Biochemist: A spore coat protein from Bacillota offers a helical surface where aromatic and aliphatic side chains lie among charged and polar ones. How does a nanobody cover the greasy parts while satisfying their polar neighbours?

The target sequence: MKNIATKELNYVKDFLSWELLSAKKCYQYAQQETNPQRKQLFMDTVNVHQQNYMSLLNYINQLNNEKNNTNTMNMNQGGQVH

The starting nanobody: QVQLQESGGGLVQAGGSLRLSCAASGRTSGIILMAWFRQTPGKEREFVAAIQWLSGSTLYADSVKGRLTISRGNAKNTVSLQMNVLKPDDTAVYYCAALTIDDGRVELYWGQGTQVTVSS

In silico complex, binder last:
């Protein structure tokens, strides 16, 4: 079994943080917006960023679970490949 | 299933400019961001730049800020990396990447890479 590279996990964590920041910024814009249609557009965008955030978070958790299962099994398969 | 094809690499003199392109094909509706990475022999891949598909927001590695610019390309599902004031240290294979989310499933796709060589 192949180990998941630590560098790849760091990239995904950076993208996770980026989605959260984007959601927060869009929410701030929505709260300042007086036009109902533009406000709804900002809130729809917040929802998309929030869903992306949750999906990336679940992905990170899945990667951690796969890493733990590999370590627990202590199999001599799937070398350390980069 | 997303396929990525880079183009625009080549040999350029230091101080010169080069524009890379990456076209995504296949099931592209789930793309949430596209990115450029680079790799020199014996080193790990290094993040260069990314663009969020929804917002157009960009993110850059500190080493390339002010010289390299990622943008959406003119063609559908395309990103570009404009590279200015190139240095020999920018010599690398440049990889396009796409991050997709479909029904909660996350996938990371890579292109085959395009060589950029900056001569002194």
């Amino acid at each position: 079994m192949k180990n998941i590279a630590t560098k790849e996990l760091n990239y995904v964590k950076d993208f996770l943080s980026w989605e959260l920041l984007s959601a927060k910024k869009c929410y701030q814009y929505a709260q300042q917006e007086t036009n109902p249609q533009r406000k709804q557009l900002f809130m729809d965008t917040v929802n998309v960023h929030q869903q992306n955030y949750m999906s990336l978070l679940n992905y990170i958790n899945q990667l951690n679970n796969e890493k733990n299962n590999t370590n627990t099994m202590n199999m001599n398969q799937g070398g350390q490949v980069h | 299933q997303v396929q990525l094809q880079e183009s625009g690499g080549g040999l350029v003199q230091a101080g010169g400019s080069l524009r890379l392109s990456c076209a995504a094909s296949g099931r592209t509706s789930g793309i949430i961001l596209m990115a450029w990475f680079r790799q020199t022999p014996g080193k790990e891949r290094e993040f260069v730049a990314a663009i969020q598909w929804l917002s157009g927001s960009t993110l850059y590695a500190d080493s390339v800020k002010g010289r390299l610019t990622i943008s959406r390309g003119n063609a559908k599902n395309t990103v570009s990396l404009q590279m200015n004031v190139l240095k020999p240290d920018d010599t690398a294979v440049y990889y396009c990447a796409a991050l997709t989310i479909d029904d909660g499933r996350v996938e990371l796709y890579w292109g085959q890479g395009t060589q950029v060589t900056v001569s002194s």

Structural biologist: The structures and binding effects here may be plausible, but all are computed, none measured. Numbering runs sequentially along each chain, without an antibody scheme.

Biochemist: Is aspartate in place of the binder's Glu107, in CDR3, an improvement?

Structural biologist: No, predicted binding is roughly equal. Glu107 has no steady contact, while aspartate forms a salt bridge with the target's Lys2. That loop residue may be too exposed for the pairing to matter.

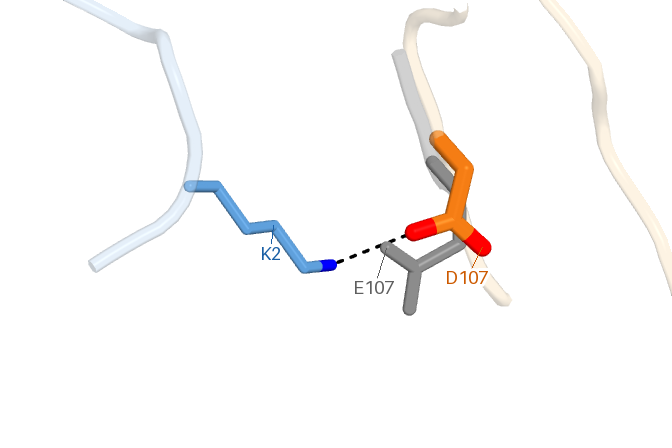
Aspartate in place of Glu107 near Lys2, with the old side chain gray, the new one orange and target residues blue. Dashes in these pictures mark polar contacts in a single prediction; only those that persist from model to model count as bonds in the text.

Biochemist: Do alanine in place of the binder's Ser55, in CDR2, and methionine in place of Leu108, in CDR3, weaken binding?

Structural biologist: No, the variant is predicted to be equivalent. Either residue at 55 only grazes the target's His49, and position 108 trades packing against the target's Glu8 for Tyr11. The binder's Arg45 loses its backbone hydrogen bond to Tyr11, apparently at little net cost.

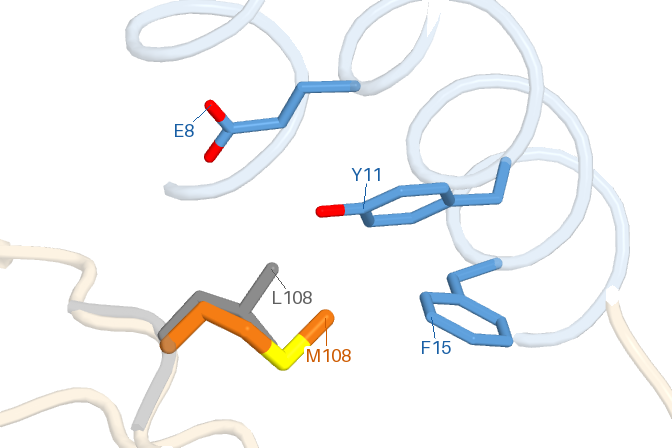
Methionine in place of Leu108, with the target's Glu8, Tyr11 and Phe15.

Biochemist: Does methionine in place of Thr58, in CDR2, leave binding unchanged?

Structural biologist: Yes, essentially, in the prediction. Both side chains merely brush the target's Trp18.

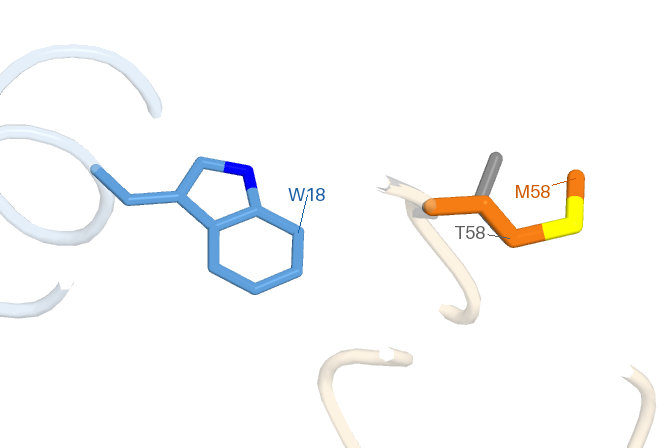
Methionine in place of Thr58, beside the target's Trp18.

Biochemist: How does glutamate in place of Thr58 rank?

Structural biologist: Level with the best design so far, as modelled. It too hardly reaches the target's Trp18, so this position seems peripheral, tolerating grease or charge.

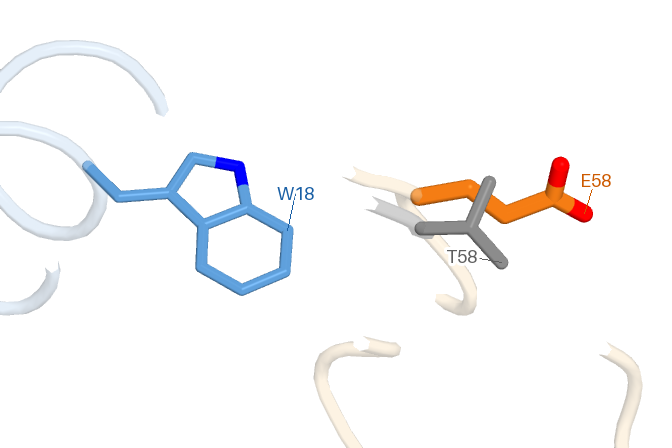
Glutamate in place of Thr58, beside the target's Trp18.

Biochemist: How is binding affected by asparagine in place of Leu108?

Structural biologist: Predicted binding falls sharply. Leucine packs against the target's Glu8, but this variant cannot be placed reliably, so its contacts are unknown. Since methionine is tolerated, the position probably needs a nonpolar side chain.

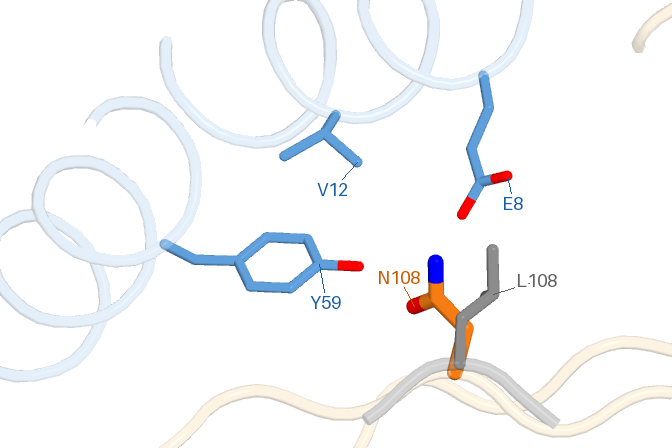
Asparagine in place of Leu108, laid onto the earlier design's pose, with the target's Glu8, Val12 and Tyr59.

Biochemist: Does threonine in place of Ile101, in CDR3, improve matters?

Structural biologist: No, it is a predicted step backward. Isoleucine rests against the target's Asn52, Ser55 and Leu56, whereas threonine only skims the first two. The smaller, more polar side chain probably leaves this patch poorly covered.

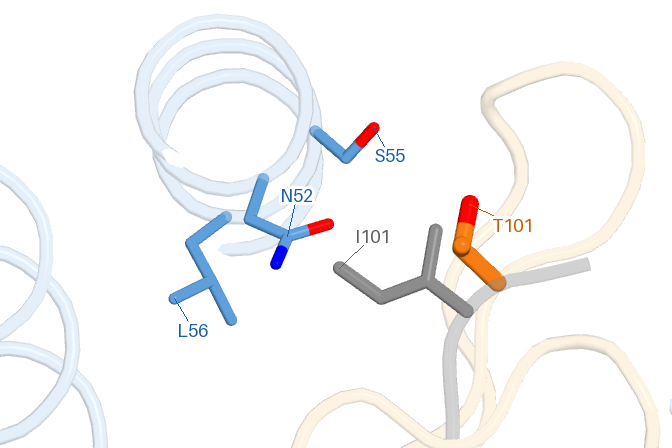
Threonine in place of Ile101, with the target's Asn52, Ser55 and Leu56.

Biochemist: Does tyrosine in place of Ile32, in CDR1, make a weaker binder?

Structural biologist: Yes, much weaker by prediction. Tyrosine keeps isoleucine's contact with the target's Asn52, reaches Leu56 and hydrogen-bonds to Glu19. But the binder's Gln52 loses its hydrogen bond to the target's Ser22, and the binder's Leu54 leaves Thr45 and Val48. The bulky ring may be pushing CDR2 away.

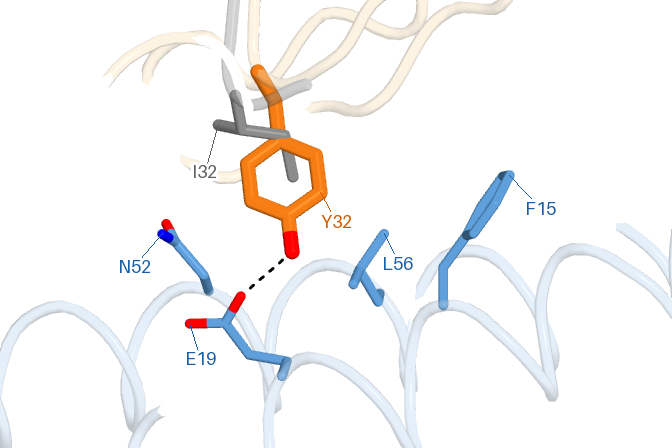
Tyrosine in place of Ile32, with the target's Phe15, Glu19, Asn52 and Leu56.

Biochemist: Is binding unchanged with tryptophan in place of Gln52 and methionine in place of Leu54, both in CDR2?

Structural biologist: No, predicted binding drops steeply, and no dependable pose emerges. Glutamine packs against the target's Trp18 and hydrogen-bonds to Glu19 and Ser22, while leucine covers Thr45 and Val48. Tryptophan could disrupt that polar network, but the substitutions cannot be judged separately.

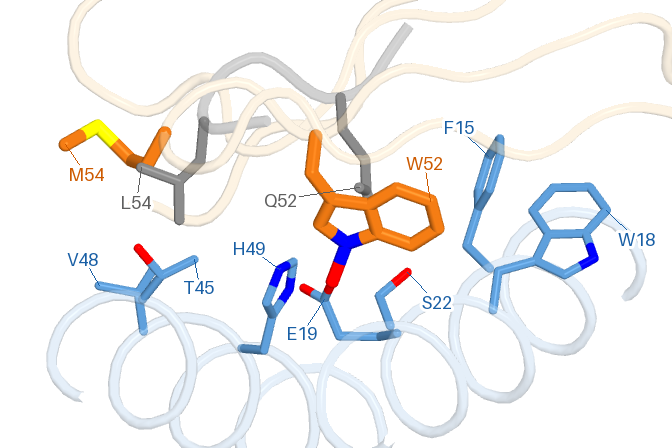
Tryptophan and methionine in place of Gln52 and Leu54, with target residues including Trp18, Glu19, Ser22 and Val48.

Biochemist: Where does arginine in place of Leu59, in CDR2, rank?

Structural biologist: Higher in predicted binding, so it is carried forward. Both residues pack against the target's Trp18, so the contacts don't explain the gain. A positive charge may suit the aromatic ring or the target's nearby Asp14.

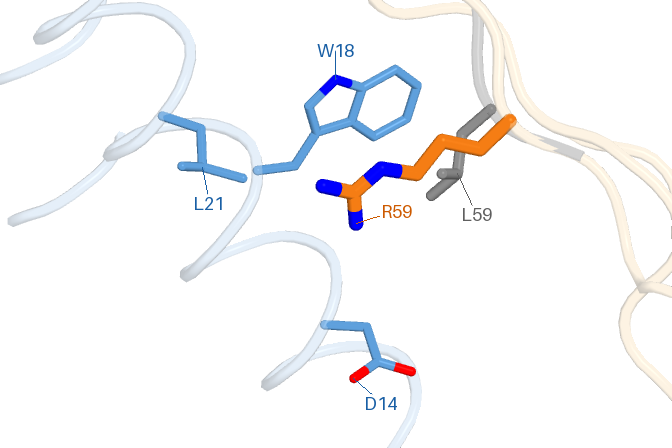
Arginine in place of Leu59, with the target's Asp14, Trp18 and Leu21.

Biochemist: What does tyrosine in place of Ser57, in CDR2, do to binding?

Structural biologist: It raises predicted binding, and this becomes the best design so far. Serine touches and hydrogen-bonds to the target's Trp18. Tyrosine gives up that bond but spreads across Trp18, Ser22, Lys25, Cys26 and Tyr29, and the binder's Ser55 gains a hydrogen bond to the target's His49. The broader coverage probably outweighs the loss of framework Phe47's contacts with the target's Tyr11.

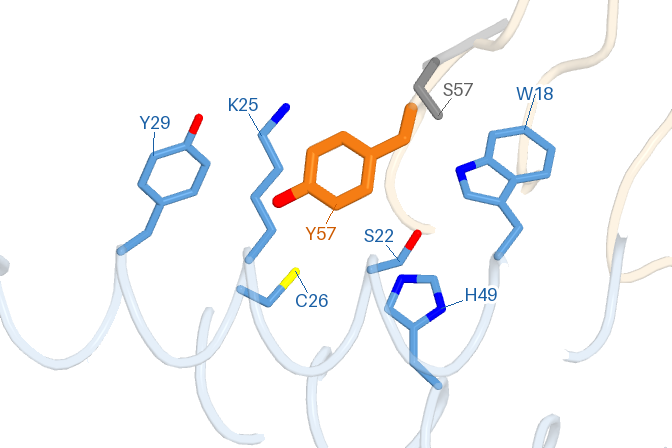
Tyrosine in place of Ser57, with the target's Trp18, Ser22, Lys25, Cys26 and Tyr29.

Biochemist: Are arginine in place of Gln52 and serine in place of Asp103, in CDR3, an improvement?

Structural biologist: No, a large predicted step backward. Neither residue at 103 makes steady contact. Arginine forms a salt bridge with the target's Glu19, but the hydrogen bond to Ser22 goes, as do the binder's neighbouring contacts with the target's Val48 and His49. Arginine is the likelier cause, though this pair cannot establish that.

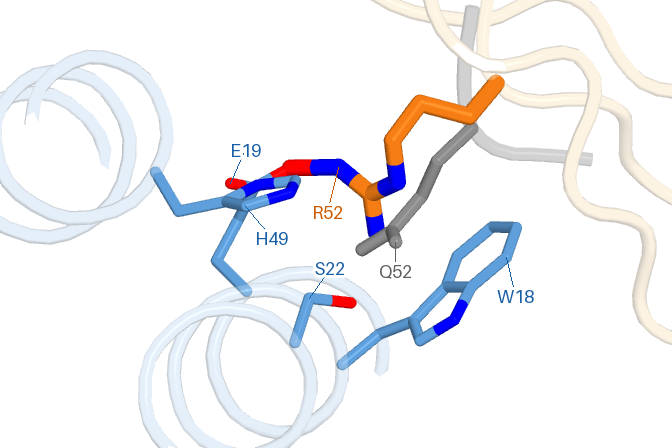
Arginine in place of Gln52, with the target's Trp18, Glu19, Ser22 and His49.

Biochemist: Is binding weaker with aspartate in place of Ser29, in CDR1, and lysine in place of Arg59?

Structural biologist: No, just equivalent, as computed. Position 29 makes no lasting contact either way. Lysine lies against the target's Trp18 as arginine does, consistent with either long, positive side chain serving there.

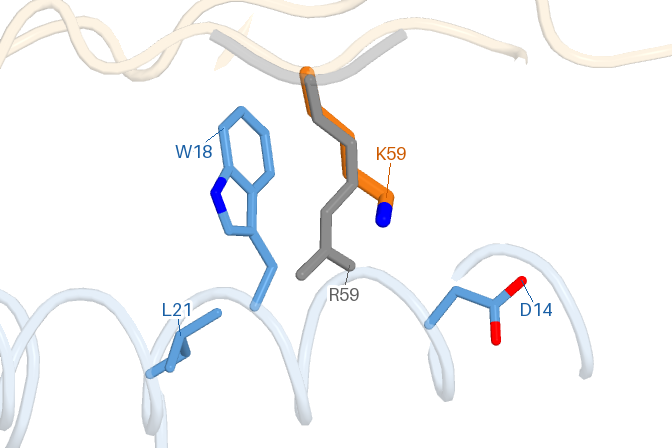
Lysine in place of Arg59, with the target's Asp14, Trp18 and Leu21.

Biochemist: Do alanine in place of Leu54 and aspartate in place of Glu107 leave binding unchanged?

Structural biologist: No, predicted binding goes up, and both are kept. Alanine retains leucine's contact with the target's Val48, while position 107 goes from grazing the target's Lys2 to grazing Ile4. Aspartate alone makes little difference in the starting design, which hints that the smaller residue at 54 helps, but alanine is never tested alone and the contacts don't explain the gain.

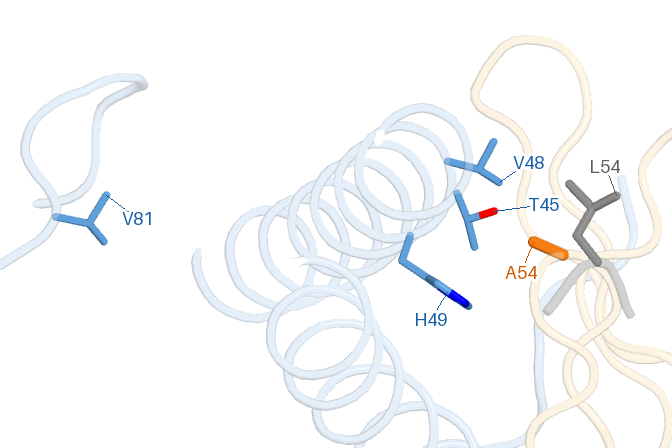
Alanine in place of Leu54, with the target's Thr45, Val48 and His49.

Biochemist: How does histidine in place of Tyr57 rank?

Structural biologist: Level in the prediction, so tyrosine stays. In this design tyrosine covers the target's Ser22, Lys25 and Cys26. Histidine trades Cys26 for Trp18 and hydrogen-bonds to Ser22, suggesting that either ring can fill the space.

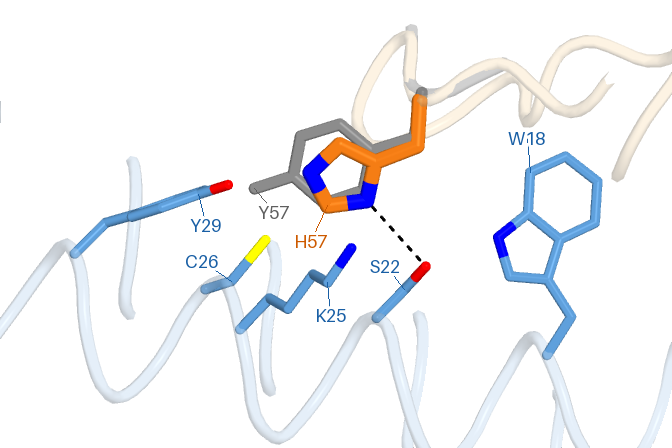
Histidine in place of Tyr57, with the target's Trp18, Ser22, Lys25 and Cys26.

Biochemist: How is binding affected by arginine in place of Gln52 on its own?

Structural biologist: Predicted binding is far poorer, even though arginine makes a salt bridge with the target's Glu19 and keeps the hydrogen bond to Ser22. The binder's Ala54 comes off the target's Val48, and the binder's Ser55 off His49. The longer side chain probably crowds its own loop off the helix.

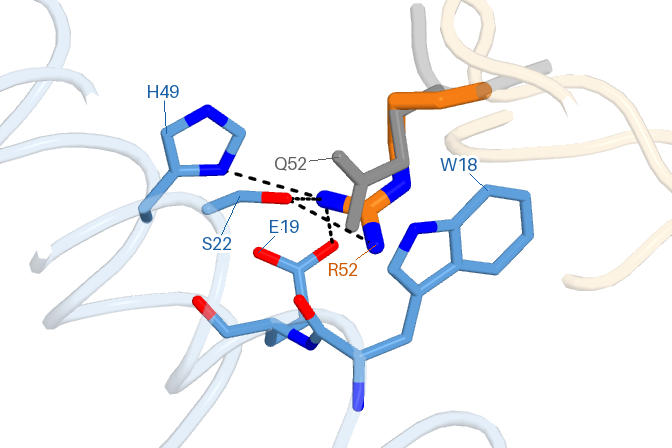
Arginine alone in place of Gln52, with the target's Trp18, Glu19, Ser22 and His49.

Biochemist: Is aspartate in place of Tyr57 an improvement?

Structural biologist: No, modelled binding declines. Aspartate hydrogen-bonds to the target's Trp18 and forms a salt bridge with Lys25, but gives up tyrosine's packing against Ser22 and Cys26. Framework Phe37 also loses the target's Phe15. Polar bonds here apparently cannot replace a ring's coverage.

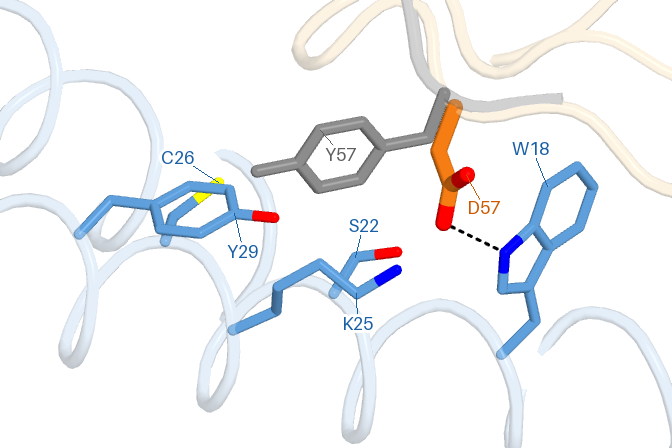
Aspartate in place of Tyr57, with the target's Trp18, Ser22, Lys25 and Cys26.

Biochemist: Does serine in place of Arg105, in CDR3, weaken binding?

Structural biologist: No, it is predicted to be equivalent and is not kept. Arginine only brushes the target's Met1 and Lys2, and serine makes no steady contact, so little seems at stake.

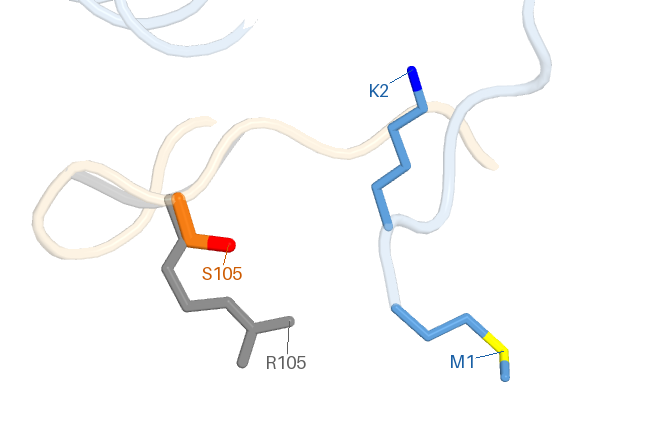
Serine in place of Arg105, near the target's Met1 and Lys2.

Biochemist: Which design comes out best overall?

Structural biologist: The one carrying Ala54, Tyr57, Arg59 and Asp107. It is predicted to bind far better than the starting nanobody, with a confidently modelled interface.

Its sequence: QVQLQESGGGLVQAGGSLRLSCAASGRTSGIILMAWFRQTPGKEREFVAAIQWASGYTRYADSVKGRLTISRGNAKNTVSLQMNVLKPDDTAVYYCAALTIDDGRVDLYWGQGTQVTVSS

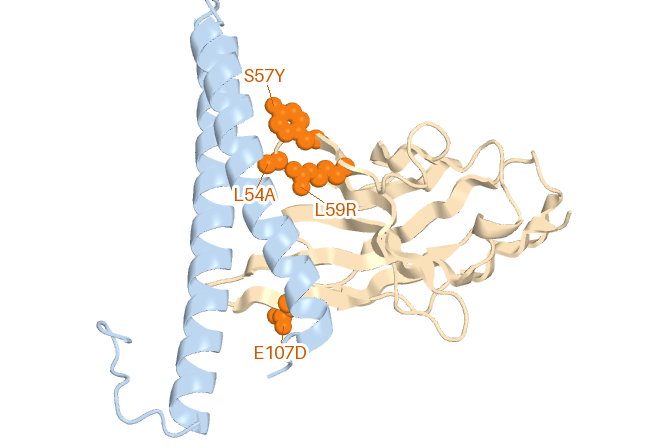
The final complex, target pale blue and binder pale orange, with side chains that differ from the start as orange spheres.

Biochemist: So what does this target want from a binder?

Structural biologist: The predictions favor covering its Tyr11, Phe15 and Trp18 with the binder's Leu33, Phe37, Phe47, Ala50 and Trp110. In CDR2 they favor glutamine at 52, hydrogen-bonded to the target's Glu19 and Ser22, a ring at 57, arginine or lysine at 59 against Trp18, and possibly a small residue at 54. In CDR3 they favor nonpolar side chains: isoleucine at 101 against the target's Leu56, and leucine or methionine at 108.

They argue against extra bulk at binder positions 32 and 52, and against small polar residues at 57, 101 and 108. Above all, they discourage buying a salt bridge or hydrogen bond at the cost of the surrounding packing.